Redesigning a helical minibinder against RuvA

The target is RuvA from Deinococcus radiodurans, a subunit of the complex that drives branch migration of Holliday junctions. The site lies near its C-terminus, where helices and adjoining loops present hydrophobic side chains among charged ones. The binder has 82 residues. All structures and effects described here are predictions, and none comes from measurement.

Target sequence: MIAYLSGVVREVREGSAVVVAGGVGYEVQCPAGMLARLKPGEAAEFSTRFIVREDAQLLFGFPDADHLKLFDLLTSVSGVGPKLGLALLSAMPVSALAAGLIGGDVKLLSSVSGVGKKTAERLALELSSKVPEHLAAAASGAAGGKRPARVSSTAGHDAVDALLALGFREAQVRAAVAELLGADPEASADTLIRKALGRLR

Starting binder: SKEEEFEDLLVRLGFLMVKLKRRERRRRKKKSKDSKEDEEFIEAMVSQFKRILKGWKGKGDRKALLRELRRMIRQLRERLSQ

Predicted starting complex, target first:
């Protein structure tokens, strides 16, 4: 199990990089945005996921733990393999992808090559409650609707603010509210607070 | 029911606390002496809320806990009017 890699970039390929660490060259498959920033001869660090198959040993690399977490979540969905997980992480920033998953934006998800309507629907259904809200915080989160997306986004922020003001821990509050919004994107702040209070300690 | 009232009061408490925290932040940025008083009051309210919540989930007297929670809300409203 390879969870981290620090080495010197020897070569950048299409879809991967060769990274030398301790005299060994590891082929690391990465999102396109990360590969575009790598330069041969420079040091680089990767958060990694090692996947073993009967006929392959595959190493996937990401710039930080947030990318890796989202990759693990994406690939946990039936019908989404590592290739599709990388395609999703290559097509848009983590914040935009997380927002699309939380908001159930099937059109955004299915815009990615290899992601059909049914796969996009499954991703939204299974992951909207599992994606941490903080991954979406940098994105504008505009889901396209005139009212429901704004109300849900406003309600989520109001619920988080109220729960933080009551002294609950931020990580727990954001996870609980994001999970509840995933199950009911149109929930009011009142509803989110009530349900979250039953889950928080 | 007592369960419904408890939840209603907690929602009200949460929003009142947000208002007070926003006031404390504004006063701190203006270097107002009242900022420290607001901060101390907020800390006291959080501590009292945690005790009420523990009693509610445990075997505490729920009627008495609701009275305490209503008192907290009155105290917060009074504080915010200052």
């Amino acid at each position: 199990m390879i969870a981290y890699l620090s080495g010197v970039v020897r070569e950048v390929r299409e879809g991967s990089a060769v990274v030398v660490a301790g005299g060994v060259g590891y082929e690391v498959q990465c999102p396109a945005g990360m590969l575009a920033r790598l330069k041969p001869g420079e040091a680089a660090e990767f958060s990694t996921r090692f996947i073993v198959r009967e006929d392959a040993q595959l190493l996937f690399g990401f710039p930080d733990a947030d990318h890796l977490k989202l990759f693990d979540l994406l690939t946990s969905v039936s019908g989404v393999g590592p290739k599709l997980g990388l395609a999703l992480l290559s097509a848009m920033p983590v914040s935009a992808l997380a927002a699309g998953l939380i908001g159930g934006d099937v059109k955004l998800l299915s815009s990615v090559s290899g992601v059909g309507k049914k796969t996009a629907e499954r991703l939204a259904l299974e992951l909207s409650s599992k994606v941490p809200e903080h991954l979406a915080a940098a994105a504008s989160g505009a889901a396209g609707g005139k009212r429901p997306a704004r109300v849900s986004s406003t309600a989520g922020h109001d619920a988080v603010d109220a729960l933080l003001a009551l002294g609950f821990r931020e990580a727990q509050v954001r996870a609980a509210v994001a999970e509840l919004l995933g199950a009911d994107p149109e929930a009011s702040a009142d509803t989110l607070i009530r349900k979250a209070l039953g889950r928080l300690r | 029911s007592k369960e419904e009232e408890f939840e209603d009061l907690l929602v009200r408490l949460g929003f009142l606390m947000v208002k007070l925290k926003r006031r404390e932040r504004r006063r701190r940025k203006k270097k107002s002496k009242d900022s420290k008083e607001d901060e101390e009051f907020i800390e006291a309210m959080v501590s009292q809320f945690k005790r009420i919540l523990k009693g509610w989930k445990g075997k505490g007297d729920r009627k008495a806990l609701l009275r305490e929670l209503r008192r907290m809300i009155r105290q917060l409203r009074e504080r915010l009017s200052q």

The binder's first helix lies against target A162, A165, L166, I193 and L197, with salt bridges from binder D8 to target R194 and binder R22 to target D161. Its second helix meets target L166 and F168. Each step mutates the reference, meaning the best design so far, and mutations always refer to the binder.

The first step is L10H+K57M. L10 rests on target L197, while K57 grazes target L200 and R201. The pair weakens predicted binding. H10 reaches target F168, I193 and L197, and M57 leans on R201, but a polar imidazole may be a poor occupant of such greasy surroundings.

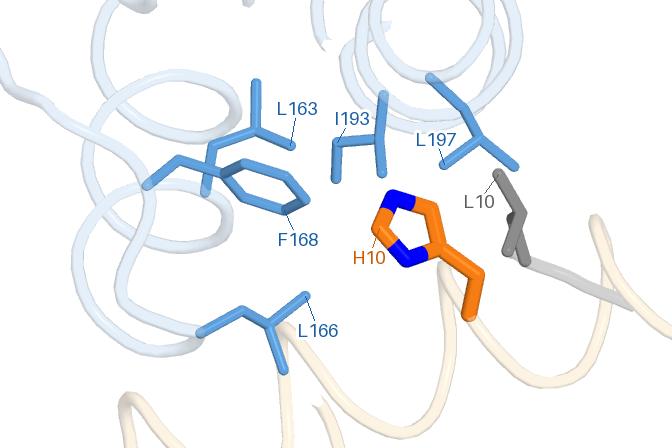
L10H among target F168, I193 and L197, with the old side chain gray, the new one orange and target residues blue. In every panel, a dashed line is a polar contact in that particular model; only those that persist from model to model count as bonds in the text.

D8Y+V18N alters the salt bridge to target R194 and the valine lying against target D161 and A162. The predicted affinity trails that of the reference, and the variant finds no reliable placement. Losing a charge pair and making a hydrophobic contact polar could each contribute.

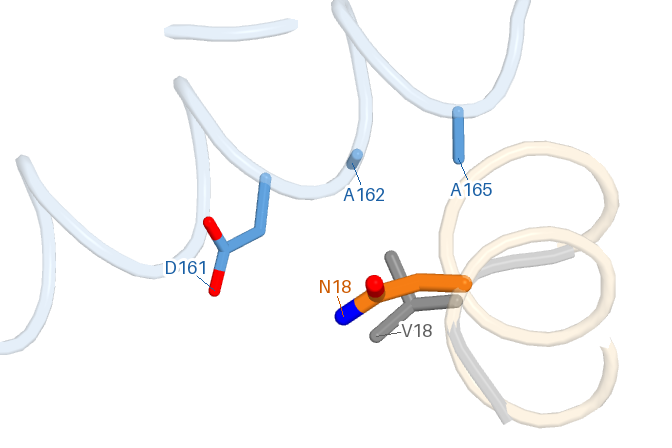
V18N laid onto the earlier pose, beside target D161, A162 and A165.

In E3D+F49V, E3 has no lasting target contact and F49 sits against target L166 and F168. With these mutations, binding would probably improve, and the variant becomes the reference. V49 keeps L166 but lets go of F168, and binder V11 loses target D190. Valine may fit more comfortably, though the contacts do not explain the gain.

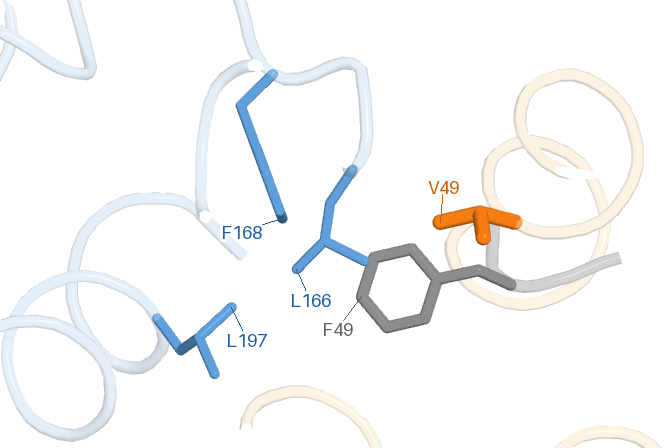
F49V with target L166, F168 and L197.

Next comes E4G+L13R+K21R. E4 brushes target R194, L13 covers target L166, and K21 lies along target A165. The computed verdict is greatly reduced binding, with no dependable pose. Arginine at 13 would bring charge against a leucine, and glycine may loosen the helix.

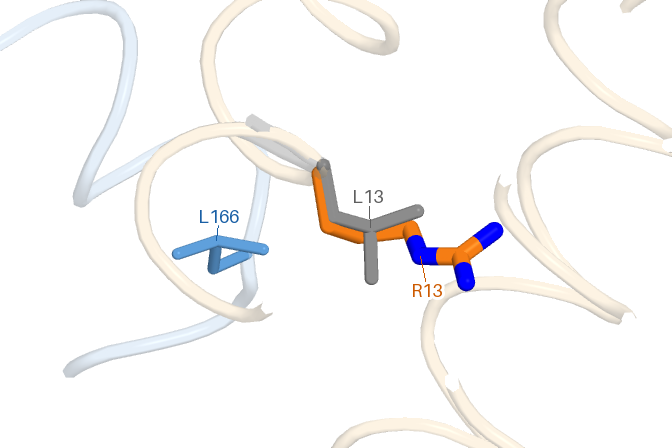
L13R laid onto the earlier pose, next to target L166.

D8N+V49A changes the partner of target R194 and the valine against target L166. This weakens modelled binding. The binder shifts and its K50 meets target G167, while N8 offers R194 a neutral hydrogen bond and A49 hardly reaches L166. Both substitutes plausibly give a feebler version of the original interaction.

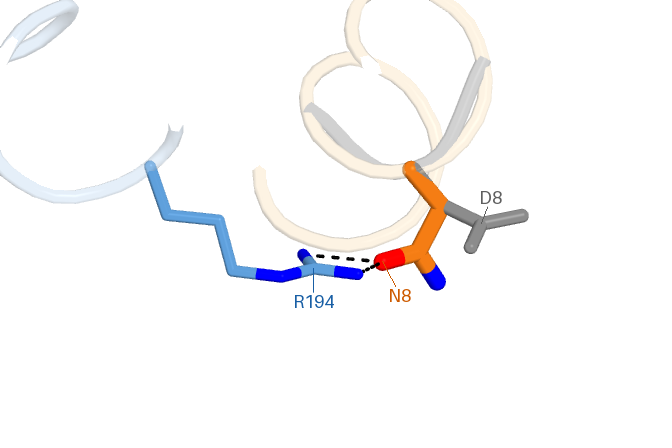
D8N and target R194, with the old binder laid onto the new pose.

V18Y+R22W replaces the valine against target D161 and A162 and the arginine paired with D161. The expected affinity falls far behind the reference. In a shifted pose, Y18 keeps D161, W22 has no stable partner, and binder F15 meets target D158 and A162. Probably the salt bridge is missed, or there is too little room for rings.

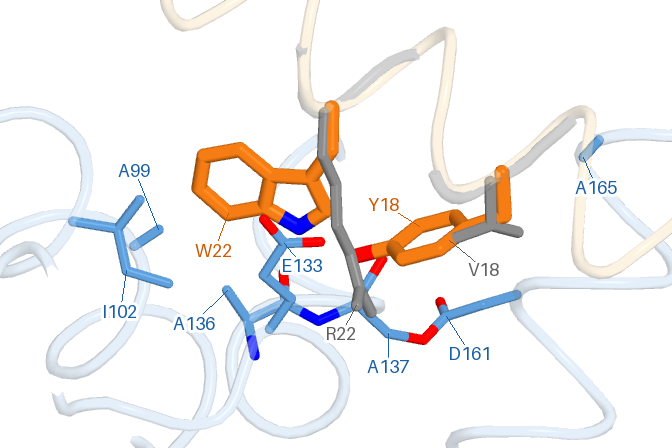
V18Y+R22W near target D161 and A165, with the old binder laid onto the new pose.

In E7A+L10F+K36L, E7 forms a salt bridge with target R201, L10 touches target L197, and K36 has no regular partner. Binding would probably be improved, so all three are carried forward. F10 spans target L166 and L197, while A7 skims R194 and L197. Binder W56 gains target R201, and V11 trades R194 for D190. Fuller hydrophobic coverage may outweigh the lost bridge, and would suit a position where histidine was part of a loss.

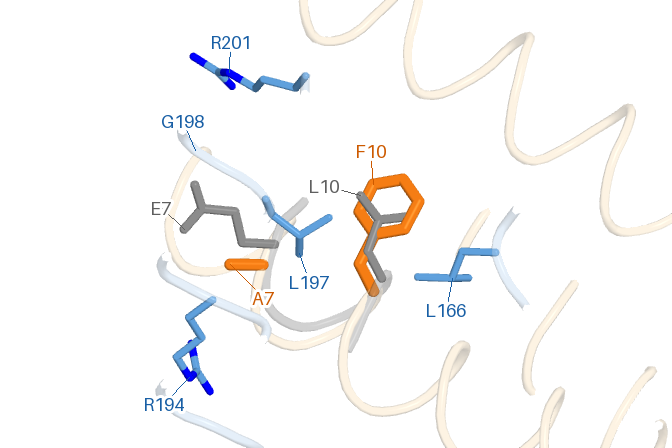
L10F+E7A with target L166, R194, L197 and R201.

E4M+F15H+K21E involves the light contact of E4 with target R194, the ring of F15 against target A162 and I193, and K21 beside target A165. The prediction is sharply reduced binding. H15 hydrogen-bonds to target D190 but abandons the hydrophobic contacts, which may be a poor trade. M4 drifts free, E21 retains A165, and binder V49 loses target L166.

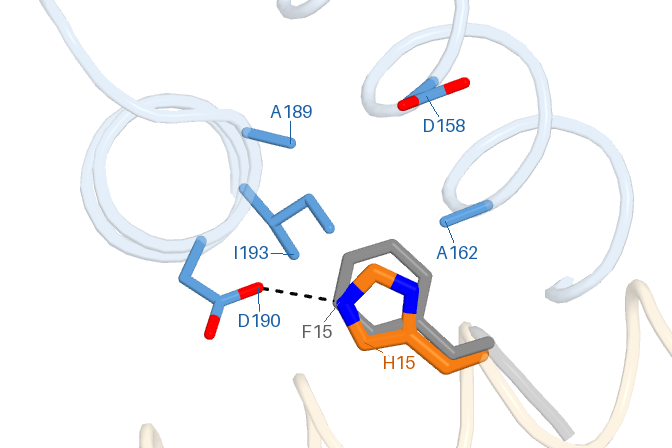
F15H among target A162, D190 and I193.

K30A+K54R changes two lysines, neither in steady contact with the target. The combination weakens predicted binding. The new residues find no partners either, although the pose shifts, so the contacts leave this loss unexplained.

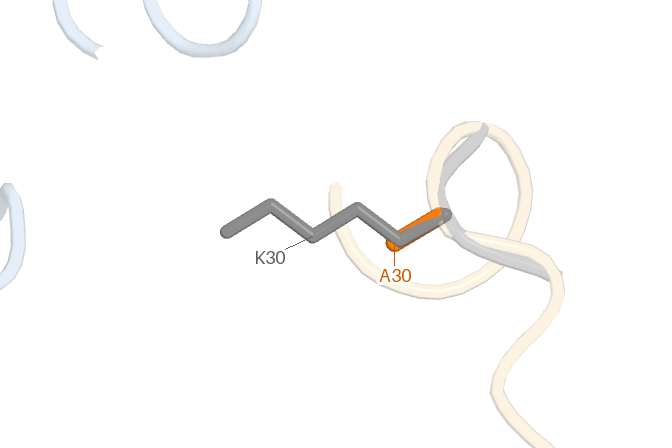
K30A, with the old binder laid onto the new pose and no target residue close enough to draw.

In E4T+L13H+L53I, E4 grazes target R194, L13 meets target L166, and L53 meets target F168. The computed affinity trails the reference by a wide margin. Each replacement keeps its partner, while binder W56 moves from target R201 to L197. As with arginine earlier, polarity at 13 may be costly, and β-branched threonine and isoleucine are less favorable in helices.

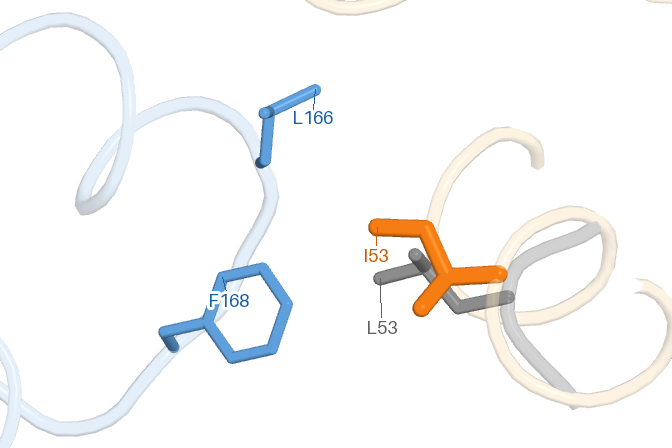
L53I with target L166 and F168, the old binder laid onto the new pose.

A7G+K21R trims the alanine skimming target R194 and L197 and exchanges the lysine on target A165. Binding would probably be about the same, and the reference stays. R21 adds a hydrogen bond to the A165 backbone, G7 remains marginal, and binder F10 and V49 gain target F168 as W56 loses R201. Since K21R is tolerated here, its earlier companions L13R and E4G look more suspect.

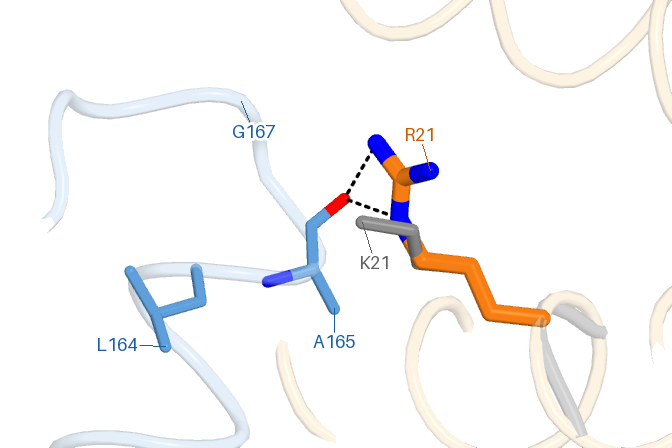
K21R beside target L164, A165 and G167, with the old binder laid onto the new pose.

F15Y+K21E returns to the ring against target A162 and I193 and the lysine on target A165. The modelled verdict is essentially unchanged binding, and neither mutation is kept. Y15 hydrogen-bonds to target D190 as histidine did, but also holds I193, which may be the important difference. E21 still touches A165, suggesting that charge matters little there.

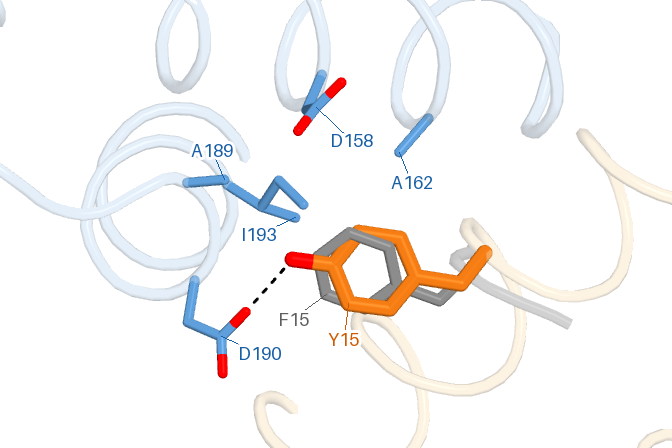
F15Y among target A162, D190 and I193.

E4R+V46G+K57R changes three glancing contacts: E4 with target R194, V46 with target A165, L166 and G167, and K57 with target R201. Together they greatly weaken predicted binding. The pose shifts, G46 loses touch, and R57 hydrogen-bonds to the target L200 backbone and displaces no obvious core contact, though binder W56 loses R201. Glycine may destabilize the second helix, and R4 brings like charge near R194.

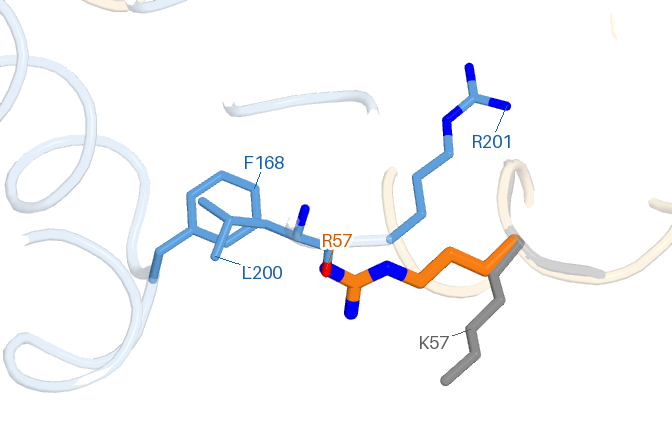
K57R with target F168, L200 and R201, the old binder laid onto the new pose.

In E4W+A7Y+V11Y, E4 and A7 lie at the fringe of target R194, A7 also skims L197, and V11 nestles against target D190 and I193. The expected affinity is far below that of the reference, and no convincing pose emerges. Three large rings along one helical face may simply prevent a close approach.

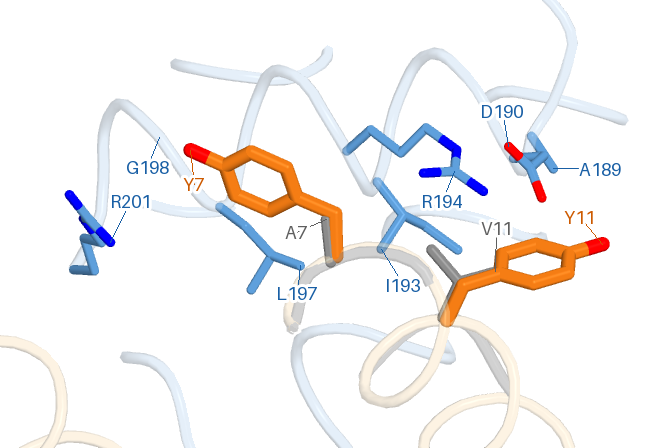
V11Y+A7Y laid onto the earlier pose, near target D190, I193, R194 and L197.

F6I+L53Y pairs a phenylalanine lacking steady target contact with the leucine on target F168. Binding would probably be improved, and this becomes the reference. Y53 lies against target F168, L197 and L200 and hydrogen-bonds to the backbones of L197 and L200. Binder W56 moves from R201 to L197, and K57 bonds to the target G198 backbone. With I6 still off the interface, tyrosine's reach and hydroxyl are the likelier cause, though not tested alone.

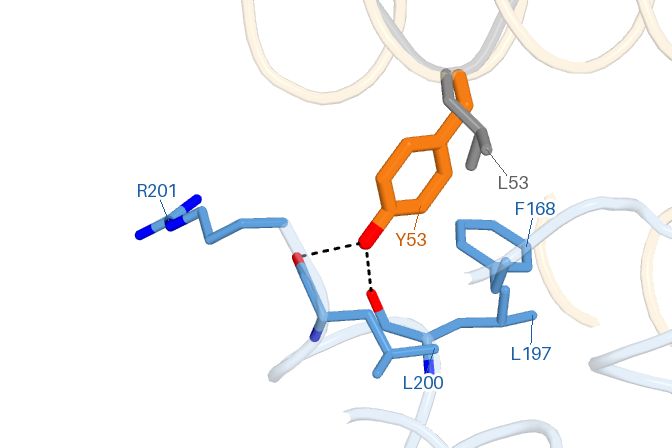
L53Y among target F168, L197 and L200, with the old binder laid onto the new pose.

E24M+E39A+K57N changes two glutamates without lasting target contacts and the lysine bonded to the target G198 backbone. The computed verdict is about equal binding, so the reference stands. N57 hydrogen-bonds to target R201, which also engages binder Y53 and W56, while W56 releases L197. These exchanges appear to balance, and M24 and A39 stay unengaged.

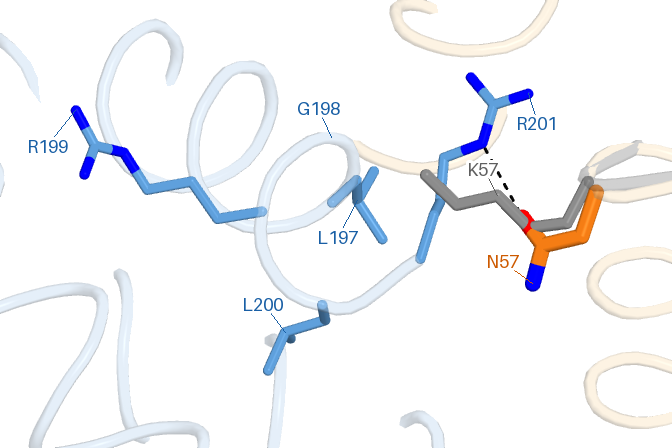
K57N beside target G198, L200 and R201.

K19R+E24M+K57N again replaces the partner of target G198, along with two residues that make no consistent contact. This leaves predicted binding much as it was. R19 and M24 remain free, N57 rests on target R201 without the hydrogen bond, and binder Y53 loses its side-chain packing with L200. The target's tail seems to accept several arrangements.

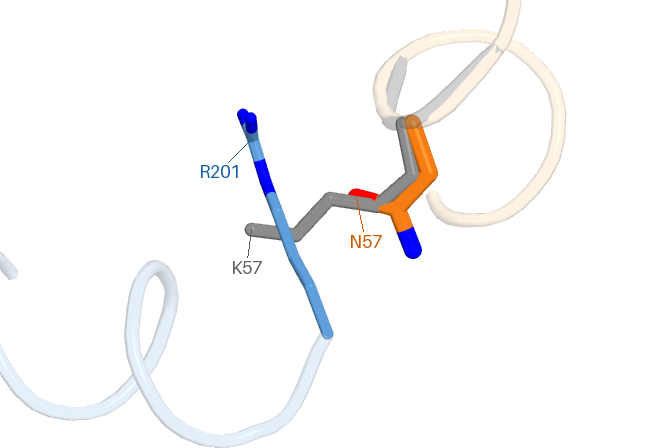
K57N and target R201, with the old binder laid onto the new pose.

The best design is therefore the one reached with F6I+L53Y, which carries E3D+F6I+E7A+L10F+K36L+F49V+L53Y. It is predicted to bind far better than the start, with a confidently modelled interface.

Final binder: SKDEEIADLFVRLGFLMVKLKRRERRRRKKKSKDSLEDEEFIEAMVSQVKRIYKGWKGKGDRKALLRELRRMIRQLRERLSQ

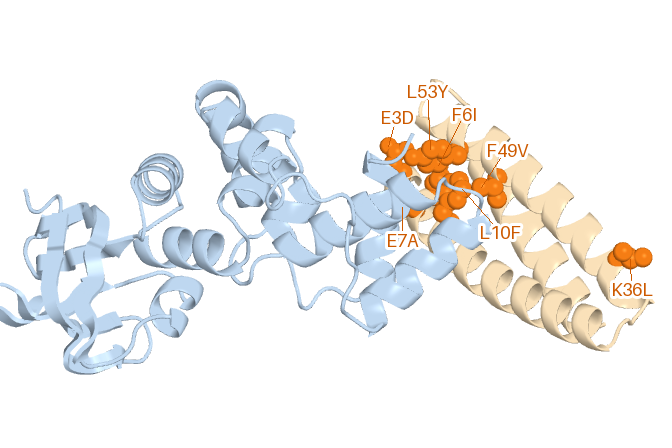
The final complex, with the target pale blue, the binder pale orange and side chains that differ from the start as orange spheres.

The predictions favor a binder that covers the target's hydrophobic surface at L166, F168, I193 and L197. On the binder, that means phenylalanine at 10, leucine at 13, phenylalanine or tyrosine at 15, and compact valines at 11, 18 and 49. Tyrosine suits 53, where it combines packing with hydrogen bonds to the target backbone, and W56 adds cover for L197. Binder D8 and R22 are best kept as charged partners for target R194 and D161, whereas 7 can be small and 21 and 57 accept some variation.

The models argue against histidine at 10, 13 or 15, charge at 13, large rings at 7, 11, 18 or 22, and glycine at 46. Every variant that replaced binder E4 also fared far worse, so it is prudent to keep, though each had other plausible faults. Because mutations always came in groups, all these preferences for individual positions remain inferences.